# Reading an Antibody Interface, Change by Change: a YCII-Related Domain Protein

The target is a YCII-related domain-containing protein from Streptomyces; the sequence shown may be only one domain of it. The binder is an antibody Fv, made of a heavy-chain (VH) and a light-chain (VL) variable domain.

Target sequence: MLHLLFLHYVGSEQDASPFVEGHVAYLEQHHRDGTFLVSGQTVPAAIGGAIIAHGVDRGTIEQITEQDPFVAHGVAKYTITTITPGRVHASLADVLSV

Starting binder, VH and VL: VH: DVQLQESGPSLVKPSQTLSLTCSVTGDPRRVILVSWIRKFPGNRLEYMGYVNNDGKAYYNPSLKSRISITRDTSKNQYYLDLNSVTTEDTATYYCANLGLDYWGQGTLVTVSA VL: DIVLTQSPATLSVTPGNSVSLSCRASQSVYNNLHWYQQKSHESPRLLIKYATILESGIPSRFRGRGRGTRFRLSINSVETEDFGMYFCQQSSISPLTFGGGTKLEIK

Co-folded model of the target and the binder:
Amino acid sequence: MLHLLFLHYVGSEQDASPFVEGHVAYLEQHHRDGTFLVSGQTVPAAIGGAIIAHGVDRGTIEQITEQDPFVAHGVAKYTITTITPGRVHASLADVLSV
Amino acid sequence: DVQLQESGPSLVKPSQTLSLTCSVTGDPRRVILVSWIRKFPGNRLEYMGYVNNDGKAYYNPSLKSRISITRDTSKNQYYLDLNSVTTEDTATYYCANLGLDYWGQGTLVTVSA
Amino acid sequence: DIVLTQSPATLSVTPGNSVSLSCRASQSVYNNLHWYQQKSHESPRLLIKYATILESGIPSRFRGRGRGTRFRLSINSVETEDFGMYFCQQSSISPLTFGGGTKLEIK
Repeated sequence: MLHLLFLHYVGSEQDASPFVEGHVAYLEQHHRDGTFLVSGQTVPAAIGGAIIAHGVDRGTIEQITEQDPFVAHGVAKYTITTITPGRVHASLADVLSV
Repeated sequence: DVQLQESGPSLVKPSQTLSLTCSVTGDPRRVILVSWIRKFPGNRLEYMGYVNNDGKAYYNPSLKSRISITRDTSKNQYYLDLNSVTTEDTATYYCANLGLDYWGQGTLVTVSA
Repeated sequence: DIVLTQSPATLSVTPGNSVSLSCRASQSVYNNLHWYQQKSHESPRLLIKYATILESGIPSRFRGRGRGTRFRLSINSVETEDFGMYFCQQSSISPLTFGGGTKLEIK
């Protein structure tokens, strides 16, 4: 399964400022472990952020998002869309098959 | 430095409700969400569930009809209630963070007549 | 639920020798497999996360490997402090599940 995680600030972006270092470390950890394949800011940046995640079921990715310091401190929330990949580019087939 | 501590009765009678508290102490600027896990005699571990920042609980389906996990944000405490217990619920009960890298010391609960 | 089968159930070793512990998953858990140590009257201690990543403060004699359904924990040159129970745990498919454990004891 592939998960599209959309991060939205609850209040202002400035309210999240104290937790940015922890949030970045959280993202880097899950990139290292392979669960987060891509993460970045939306365009335009004011909307928020997005993550493409893989390798876990829906219940587990929900628990992983709860560990984000932004979510734990109540300054952001995730909206999660889970898909079963229908068509996959050949260069990504091995990354997504496991 | 975060610390987790389980508390509650060590003996519960069959058919009663087992009620435990996890107290979280340490850095007040860090919010730690808590999971409950139990270890049966014979070394079997079972993940029980957690409650999120919004107060929504997530339970192991094997327990969902009997379990309630709640929190009190003002006290930084998490509560486990397990209804209608039997002797098969005798276990050491742990609280841990969601990532399961910080565990409390555990509390043994015996269910006996 | 994902069943994790650990083998052997008991492993006797002389300190200074090396050992390897097995964990097999009933279906693929990718790299979402973690290893814990538990000594008598203590809480579980995380050793290895995501199959291969050594937790901070854990000695480098511990090494994890594997992916999919077959995983191993290796301990080079076992020390007397290493005796106890070892559990694998998966975090790929809810609910989270644990293996039955391997007891590492002095030969």

Residues are numbered sequentially along each chain, not by an antibody scheme. No binding has been measured here: structures and outcomes alike are computed.

## The site

In the starting model, VH sits over a target helix. Y50 and L98 lie against Q63 and E66, N52 hydrogen-bonds to E66, and D54 forms a salt bridge with K77. VL covers neighboring loops: Y50 and N31 reach D33, N32 and S92 reach the backbone of G55, S94 bonds to D57, and Y30 touches V98.

Each variant below is compared with the parent sequence, meaning the best design so far. A change is carried forward only when the text says so.

## VL S28R

Does the S28R variant in CDR-L1 weaken or strengthen the association of the binder with the target?

Result: It is predicted to do neither, and the parent sequence stays. S28 only grazes the target's V98, and R28 makes no lasting contact. A charge that finds no partner probably adds little.

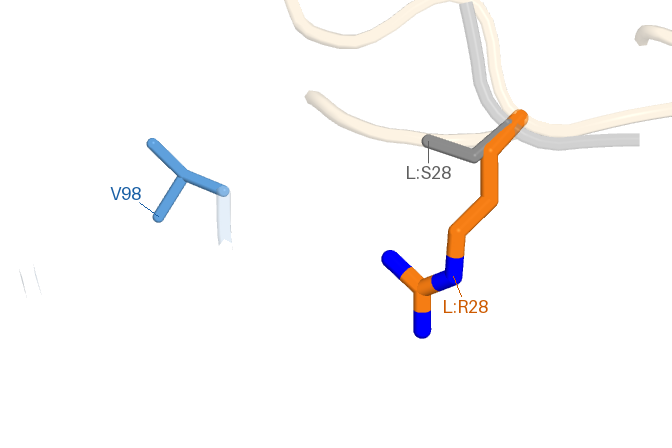
VL S28R near the target's V98, with the old side chain in gray, the new one in orange and target residues in blue. Throughout, dashed lines are the polar contacts of just the one model drawn; the text counts only contacts that most of the models share.

## VH Y50R/N53D

After Y50R/N53D, both in CDR-H2, does the binder bind the target more or less avidly?

Result: Far less avidly, by prediction, and neither change is kept. Y50 lies against Q63 and E66, while N53 makes only light contacts. The variant's modelled complex is too uncertain to show new contacts. Losing the tyrosine ring may matter, but this pair cannot separate the two changes.

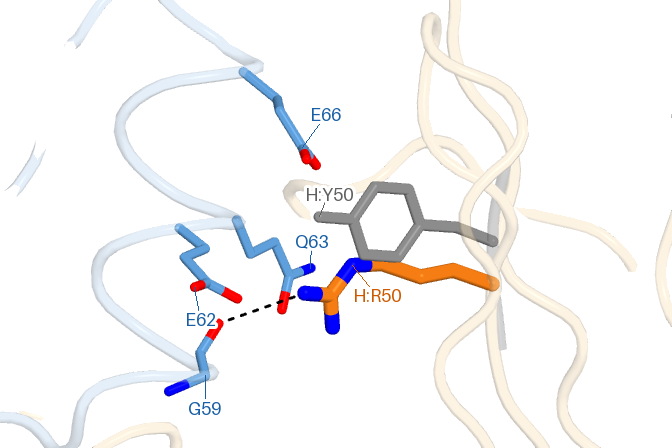
VH Y50R beside the target's G59, E62, Q63 and E66.

## VH D54E

Evaluate how D54E, in CDR-H2, affects this binder compared with the parent sequence.

Result: It is expected to match the parent sequence, which is retained. D54 forms a salt bridge with the target's K77, and E54 forms it too. The extra length seems to matter little as long as the negative charge remains.

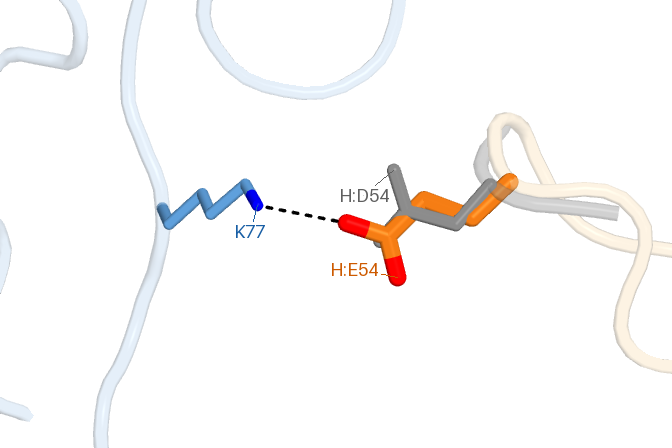
VH D54E facing the target's K77.

## VL S92R

Does the S92R variant in CDR-L3 weaken or strengthen the association of the binder with the target?

Result: It is predicted to strengthen it, and R92 joins the parent sequence. S92 bonds through its side chain to the backbone of G55, and backbone to backbone with D57. R92 keeps the D57 bond, adds a bond from its own backbone to T60, and reaches the backbone of V98 with its side chain. R67 loses its contact with V98. The longer, polar side chain probably helps by reaching more of the target.

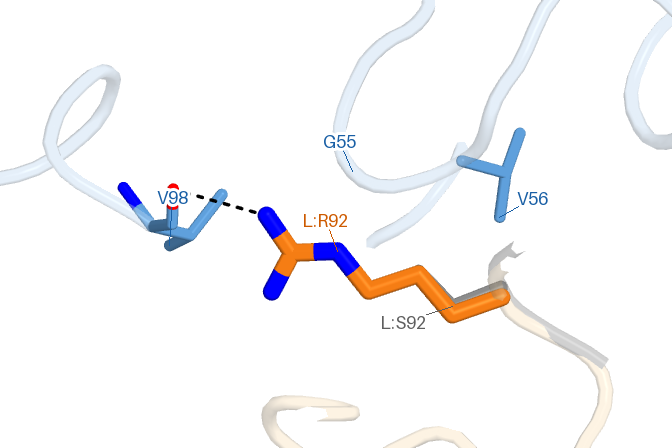
VL S92R among the target's G55, V56 and V98.

## VH L98F with VL S94R

After VH L98F and VL S94R, does the binder bind the target more or less avidly?

Result: Far less avidly, by prediction, so both are dropped. L98, in CDR-H3, lies against Q63, E66 and Q67 and bonds to Q63 through its backbone. S94, in CDR-L3, bonds to D57 and T60. The variant's complex is not modelled reliably enough to show what replaces these contacts, and the pair does not reveal which change does the harm.

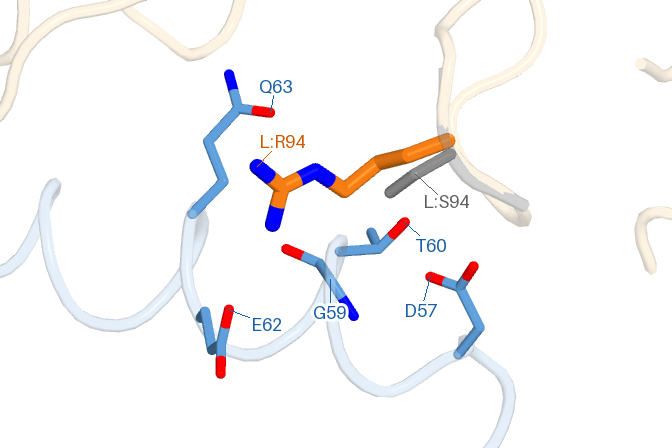
VL S94R, with the variant laid onto the earlier design's pose, near the target's D57, G59, T60, E62 and Q63.

## VH N52G with VL Y50E

Evaluate how VH N52G and VL Y50E affect this binder compared with the parent sequence.

Result: The variant is predicted to fall far short of the parent sequence, which is unchanged. N52, in CDR-H2, hydrogen-bonds to E66, and glycine has no side chain to do so. VL Y50, in CDR-L2, bonds to D33, where glutamate would bring a second negative charge. Either loss could contribute, but the modelled pose is unreliable and the two changes are not separated.

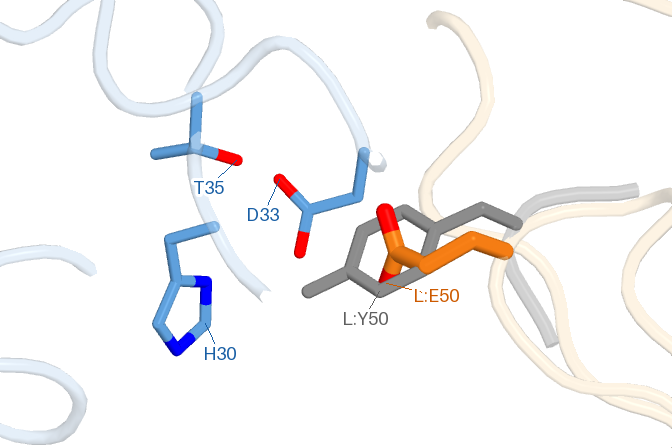
VL Y50E, with the variant laid onto the earlier design's pose, near the target's H30, D33 and T35.

## VH Y50Q

Does the Y50Q variant in CDR-H2 weaken or strengthen the association of the binder with the target?

Result: It is predicted to weaken it greatly, and Y50 stays. This change stands alone, so the loss belongs to position 50. Y50 lies against Q63 and E66; for Q50, the model gives no dependable placement. Neither glutamine here nor arginine earlier supplies an aromatic ring, which is probably what the site misses.

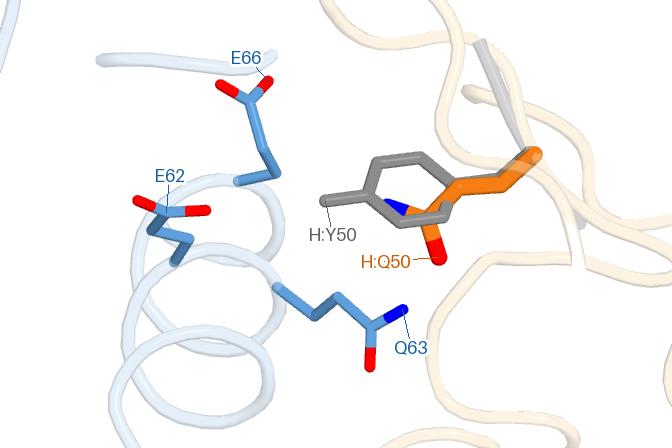
VH Y50Q beside the target's E62, Q63 and E66.

## VL Y50K/I93Y

After VL Y50K/I93Y, does the binder bind the target more or less avidly?

Result: More avidly, by prediction, and both changes enter the parent sequence. Y50 bonds to D33 and lies against it; K50 still lies against D33 and bonds to T35 instead. At position 93, in CDR-L3, isoleucine and tyrosine both rest on D57. A positive charge near D33 is plausibly favorable, but the credit cannot be divided between the two changes.

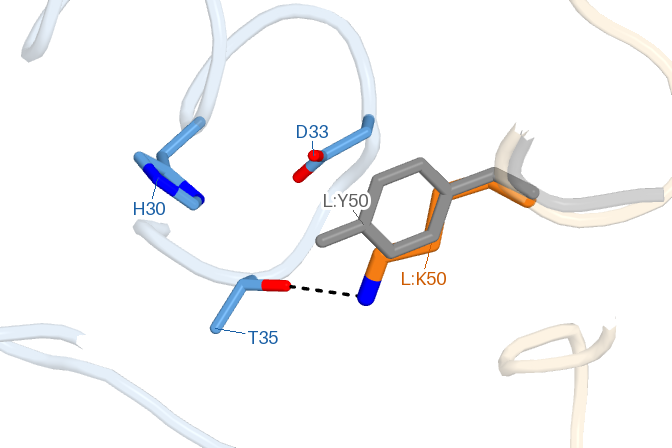
VL Y50K near the target's H30, D33 and T35.

## VL S91H

Evaluate how S91H, in CDR-L3, affects this binder compared with the parent sequence.

Result: It is predicted to outperform the parent sequence, and H91 is carried forward. S91 makes only slight contact with V56 and T60. H91 hydrogen-bonds to T60 and covers both T60 and Q63, while nearby S94 gains contact with G59. The larger, polar ring probably fills space that serine leaves open.

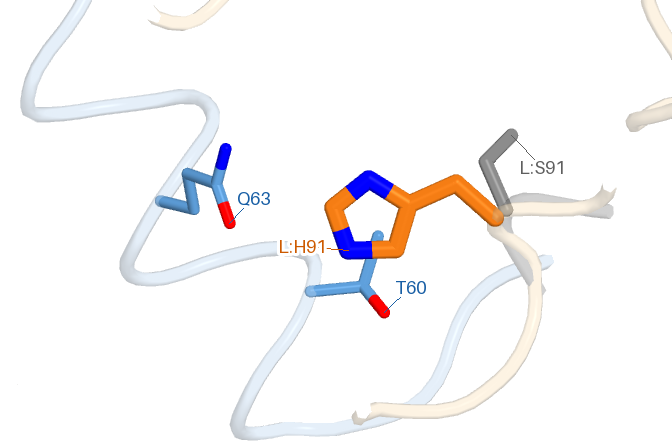
VL S91H beside the target's T60 and Q63.

## VH D54Y with VL N31Y

Does the variant with VH D54Y and VL N31Y weaken or strengthen the association of the binder with the target?

Result: It is predicted to weaken it, and neither change is kept. Y54 rests on K77 but cannot form the salt bridge that D54 makes. VL Y31 keeps N31's bond to the backbone of D33 and adds contacts with G34 and T35. More contacts do not bring a better result here. The lost charge pair is a plausible cause, though the changes are not tested apart.

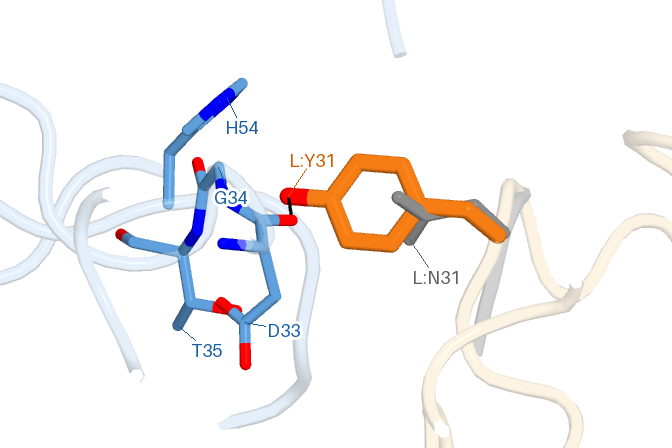
VL N31Y near the target's D33, G34, T35 and H54.

## VL R92A/S94Q

After VL R92A/S94Q, does the binder bind the target more or less avidly?

Result: Less avidly, by prediction, so R92 and S94 remain. A92 keeps the backbone bonds to D57 and T60 but loses the side-chain bonds to the backbone of G55 and V98. Q94 trades its T60 bonds for one to Q63, and H91 loses its contacts with T60 and Q63. The missing arginine side chain may explain much of this, but Q94 may contribute.

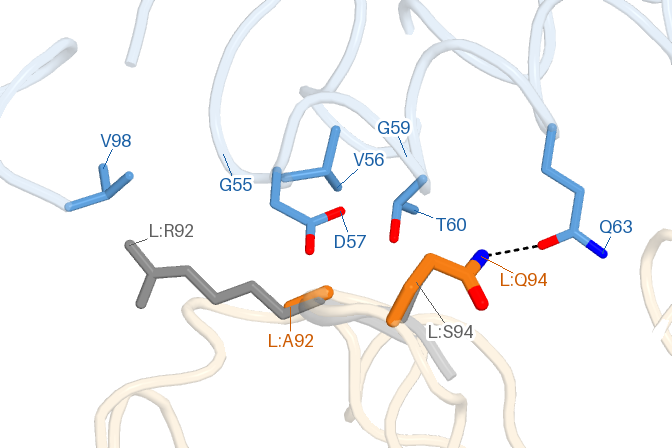
VL R92A/S94Q among the target's G55, V56, D57, G59, T60, Q63 and V98.

## VH R29S

Evaluate how R29S, in CDR-H1, affects this binder compared with the parent sequence.

Result: It is expected to match the parent sequence, which stands. R29 only brushes P18, F19 and H73, and S29 only brushes H73. A side chain with so little contact probably has little to lose.

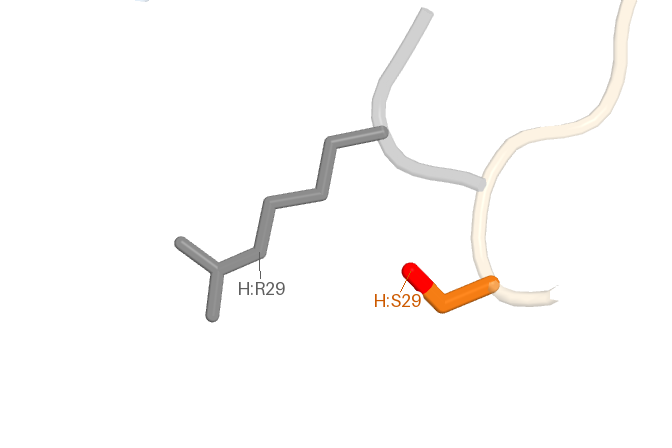
VH R29S, with the old binder laid onto the new pose and no target residue close enough to be drawn.

## VL S94R

Does the S94R variant, now tested alone, weaken or strengthen the association of the binder with the target?

Result: It is predicted to do neither, and S94 is retained. R94 keeps the backbone bond to D57 and the contact with G59, and swaps S94's bonds to T60 for a salt bridge with E62. The gain and loss may roughly cancel. This casts more suspicion on L98F in the earlier pair, although the parent sequence has changed since then.

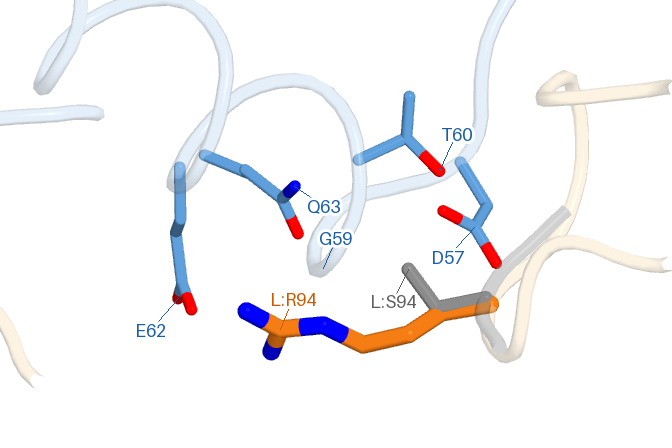
VL S94R near the target's D57, G59, T60, E62 and Q63.

## VH L33G

After L33G, in CDR-H1, does the binder bind the target more or less avidly?

Result: Less avidly, by prediction, so L33 stays. L33 lies against E66, and G33 makes no lasting contact. I32 gains contacts with Q67 and A72, but D54 loses its salt bridge with K77. Removing a bulky nonpolar side chain probably leaves a gap that these gains do not offset.

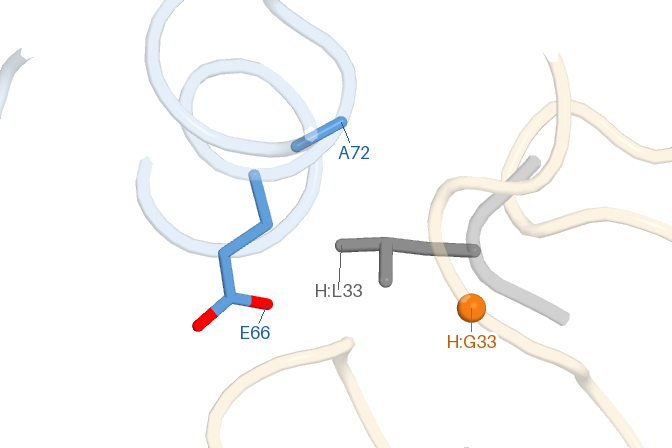
VH L33G near the target's E66 and A72.

## VL R92E/L96T

Evaluate how VL R92E/L96T affects this binder compared with the parent sequence.

Result: It is predicted to underperform the parent sequence by a wide margin, and neither change is kept. E92 keeps the backbone bond to D57 and touches V56, but loses the bonds to G55, V98 and T60. Bonds made by VH L98, VL N31 and VL H91 vanish as well. Position 96 has no lasting contact before or after. Losing arginine's reach is the likelier cause, though L96T is not ruled out.

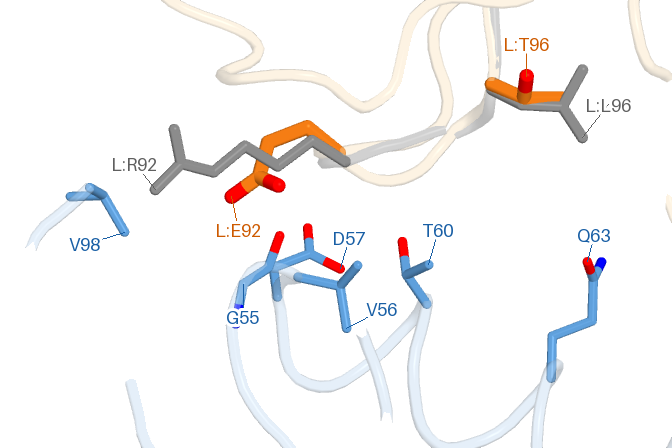
VL R92E/L96T among the target's G55, V56, D57, T60, Q63 and V98.

## VH R30K

Does the R30K variant in CDR-H1 weaken or strengthen the association of the binder with the target?

Result: It is predicted to do neither, and R30 stays. Both side chains graze H73 and carry the same positive charge, so little probably changes.

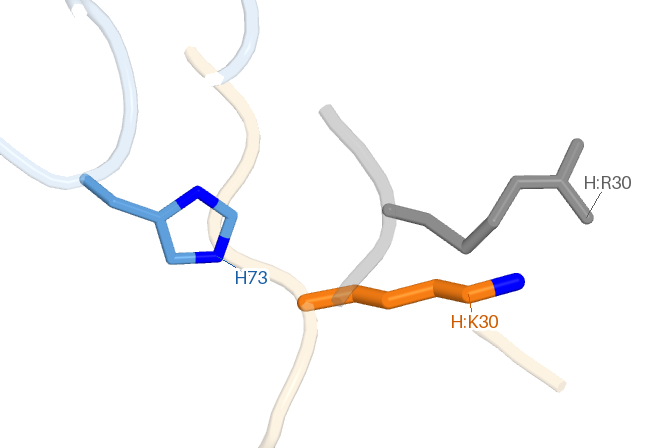
VH R30K near the target's H73.

## VL I53V

After I53V, in CDR-L2, does the binder bind the target more or less avidly?

Result: Neither, by prediction, and I53 remains. I53 rests on D33, while the slightly smaller V53 makes no lasting contact. That contact seems to contribute little.

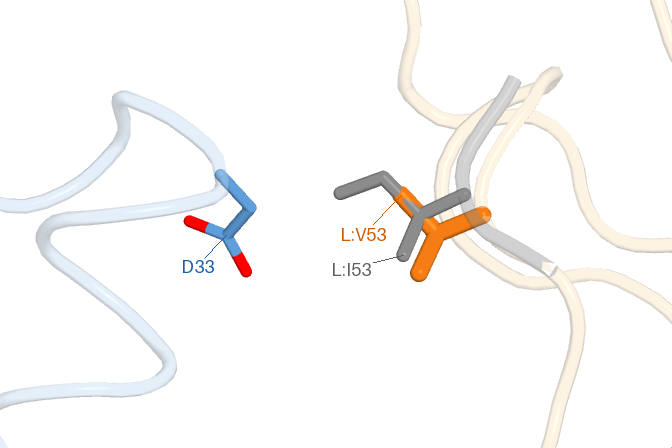
VL I53V near the target's D33.

## The final design

The best design carries four VL changes: Y50K, S91H, S92R and I93Y. It is predicted to bind far better than the starting binder, with moderate confidence in its modelled interface.

Final binder, VH and VL: VH: DVQLQESGPSLVKPSQTLSLTCSVTGDPRRVILVSWIRKFPGNRLEYMGYVNNDGKAYYNPSLKSRISITRDTSKNQYYLDLNSVTTEDTATYYCANLGLDYWGQGTLVTVSA VL: DIVLTQSPATLSVTPGNSVSLSCRASQSVYNNLHWYQQKSHESPRLLIKKATILESGIPSRFRGRGRGTRFRLSINSVETEDFGMYFCQQHRYSPLTFGGGTKLEIK

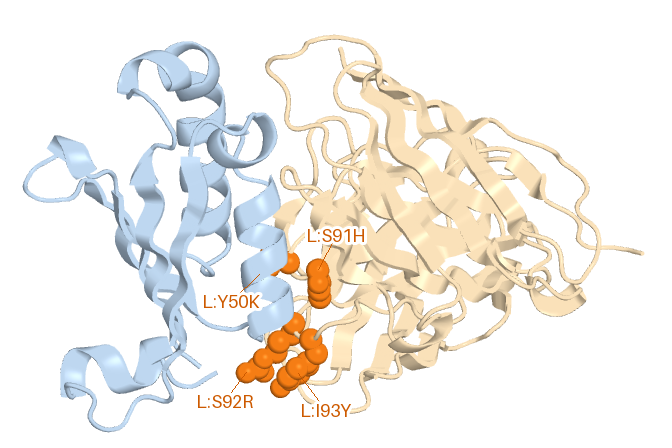
The whole final complex, with the target in pale blue, the binder in pale orange and side chains that differ from the start as orange spheres.

## What this target wants from a binder

On VH, the predictions favor an aromatic residue at position 50, against Q63 and E66; arginine and glutamine both fare far worse there. They favor a bulky nonpolar residue at 33 and an acid at 54, where aspartate and glutamate serve equally well opposite K77. Keeping N52 and L98 is prudent, although their replacements are tested only in pairs.

On VL, the predictions favor a long, polar arginine at 92, reaching the backbone of G55 and V98, and histidine at 91, covering T60 and Q63. Lysine at 50, near D33, and tyrosine at 93, on D57, do well together, but their separate shares are unknown. Position 94 accepts serine or arginine.

The changes to avoid are those that strip the ring from VH Y50 or the side chain from VH L33. Acids at VL 50 and 92 also look unwise, though each is tested only alongside another change. VH 29 and 30 and VL 28 and 53 tolerate the substitutions tried, so they offer little leverage. Added contacts alone are no guarantee of a better prediction, as the variant with VH D54Y and VL N31Y shows.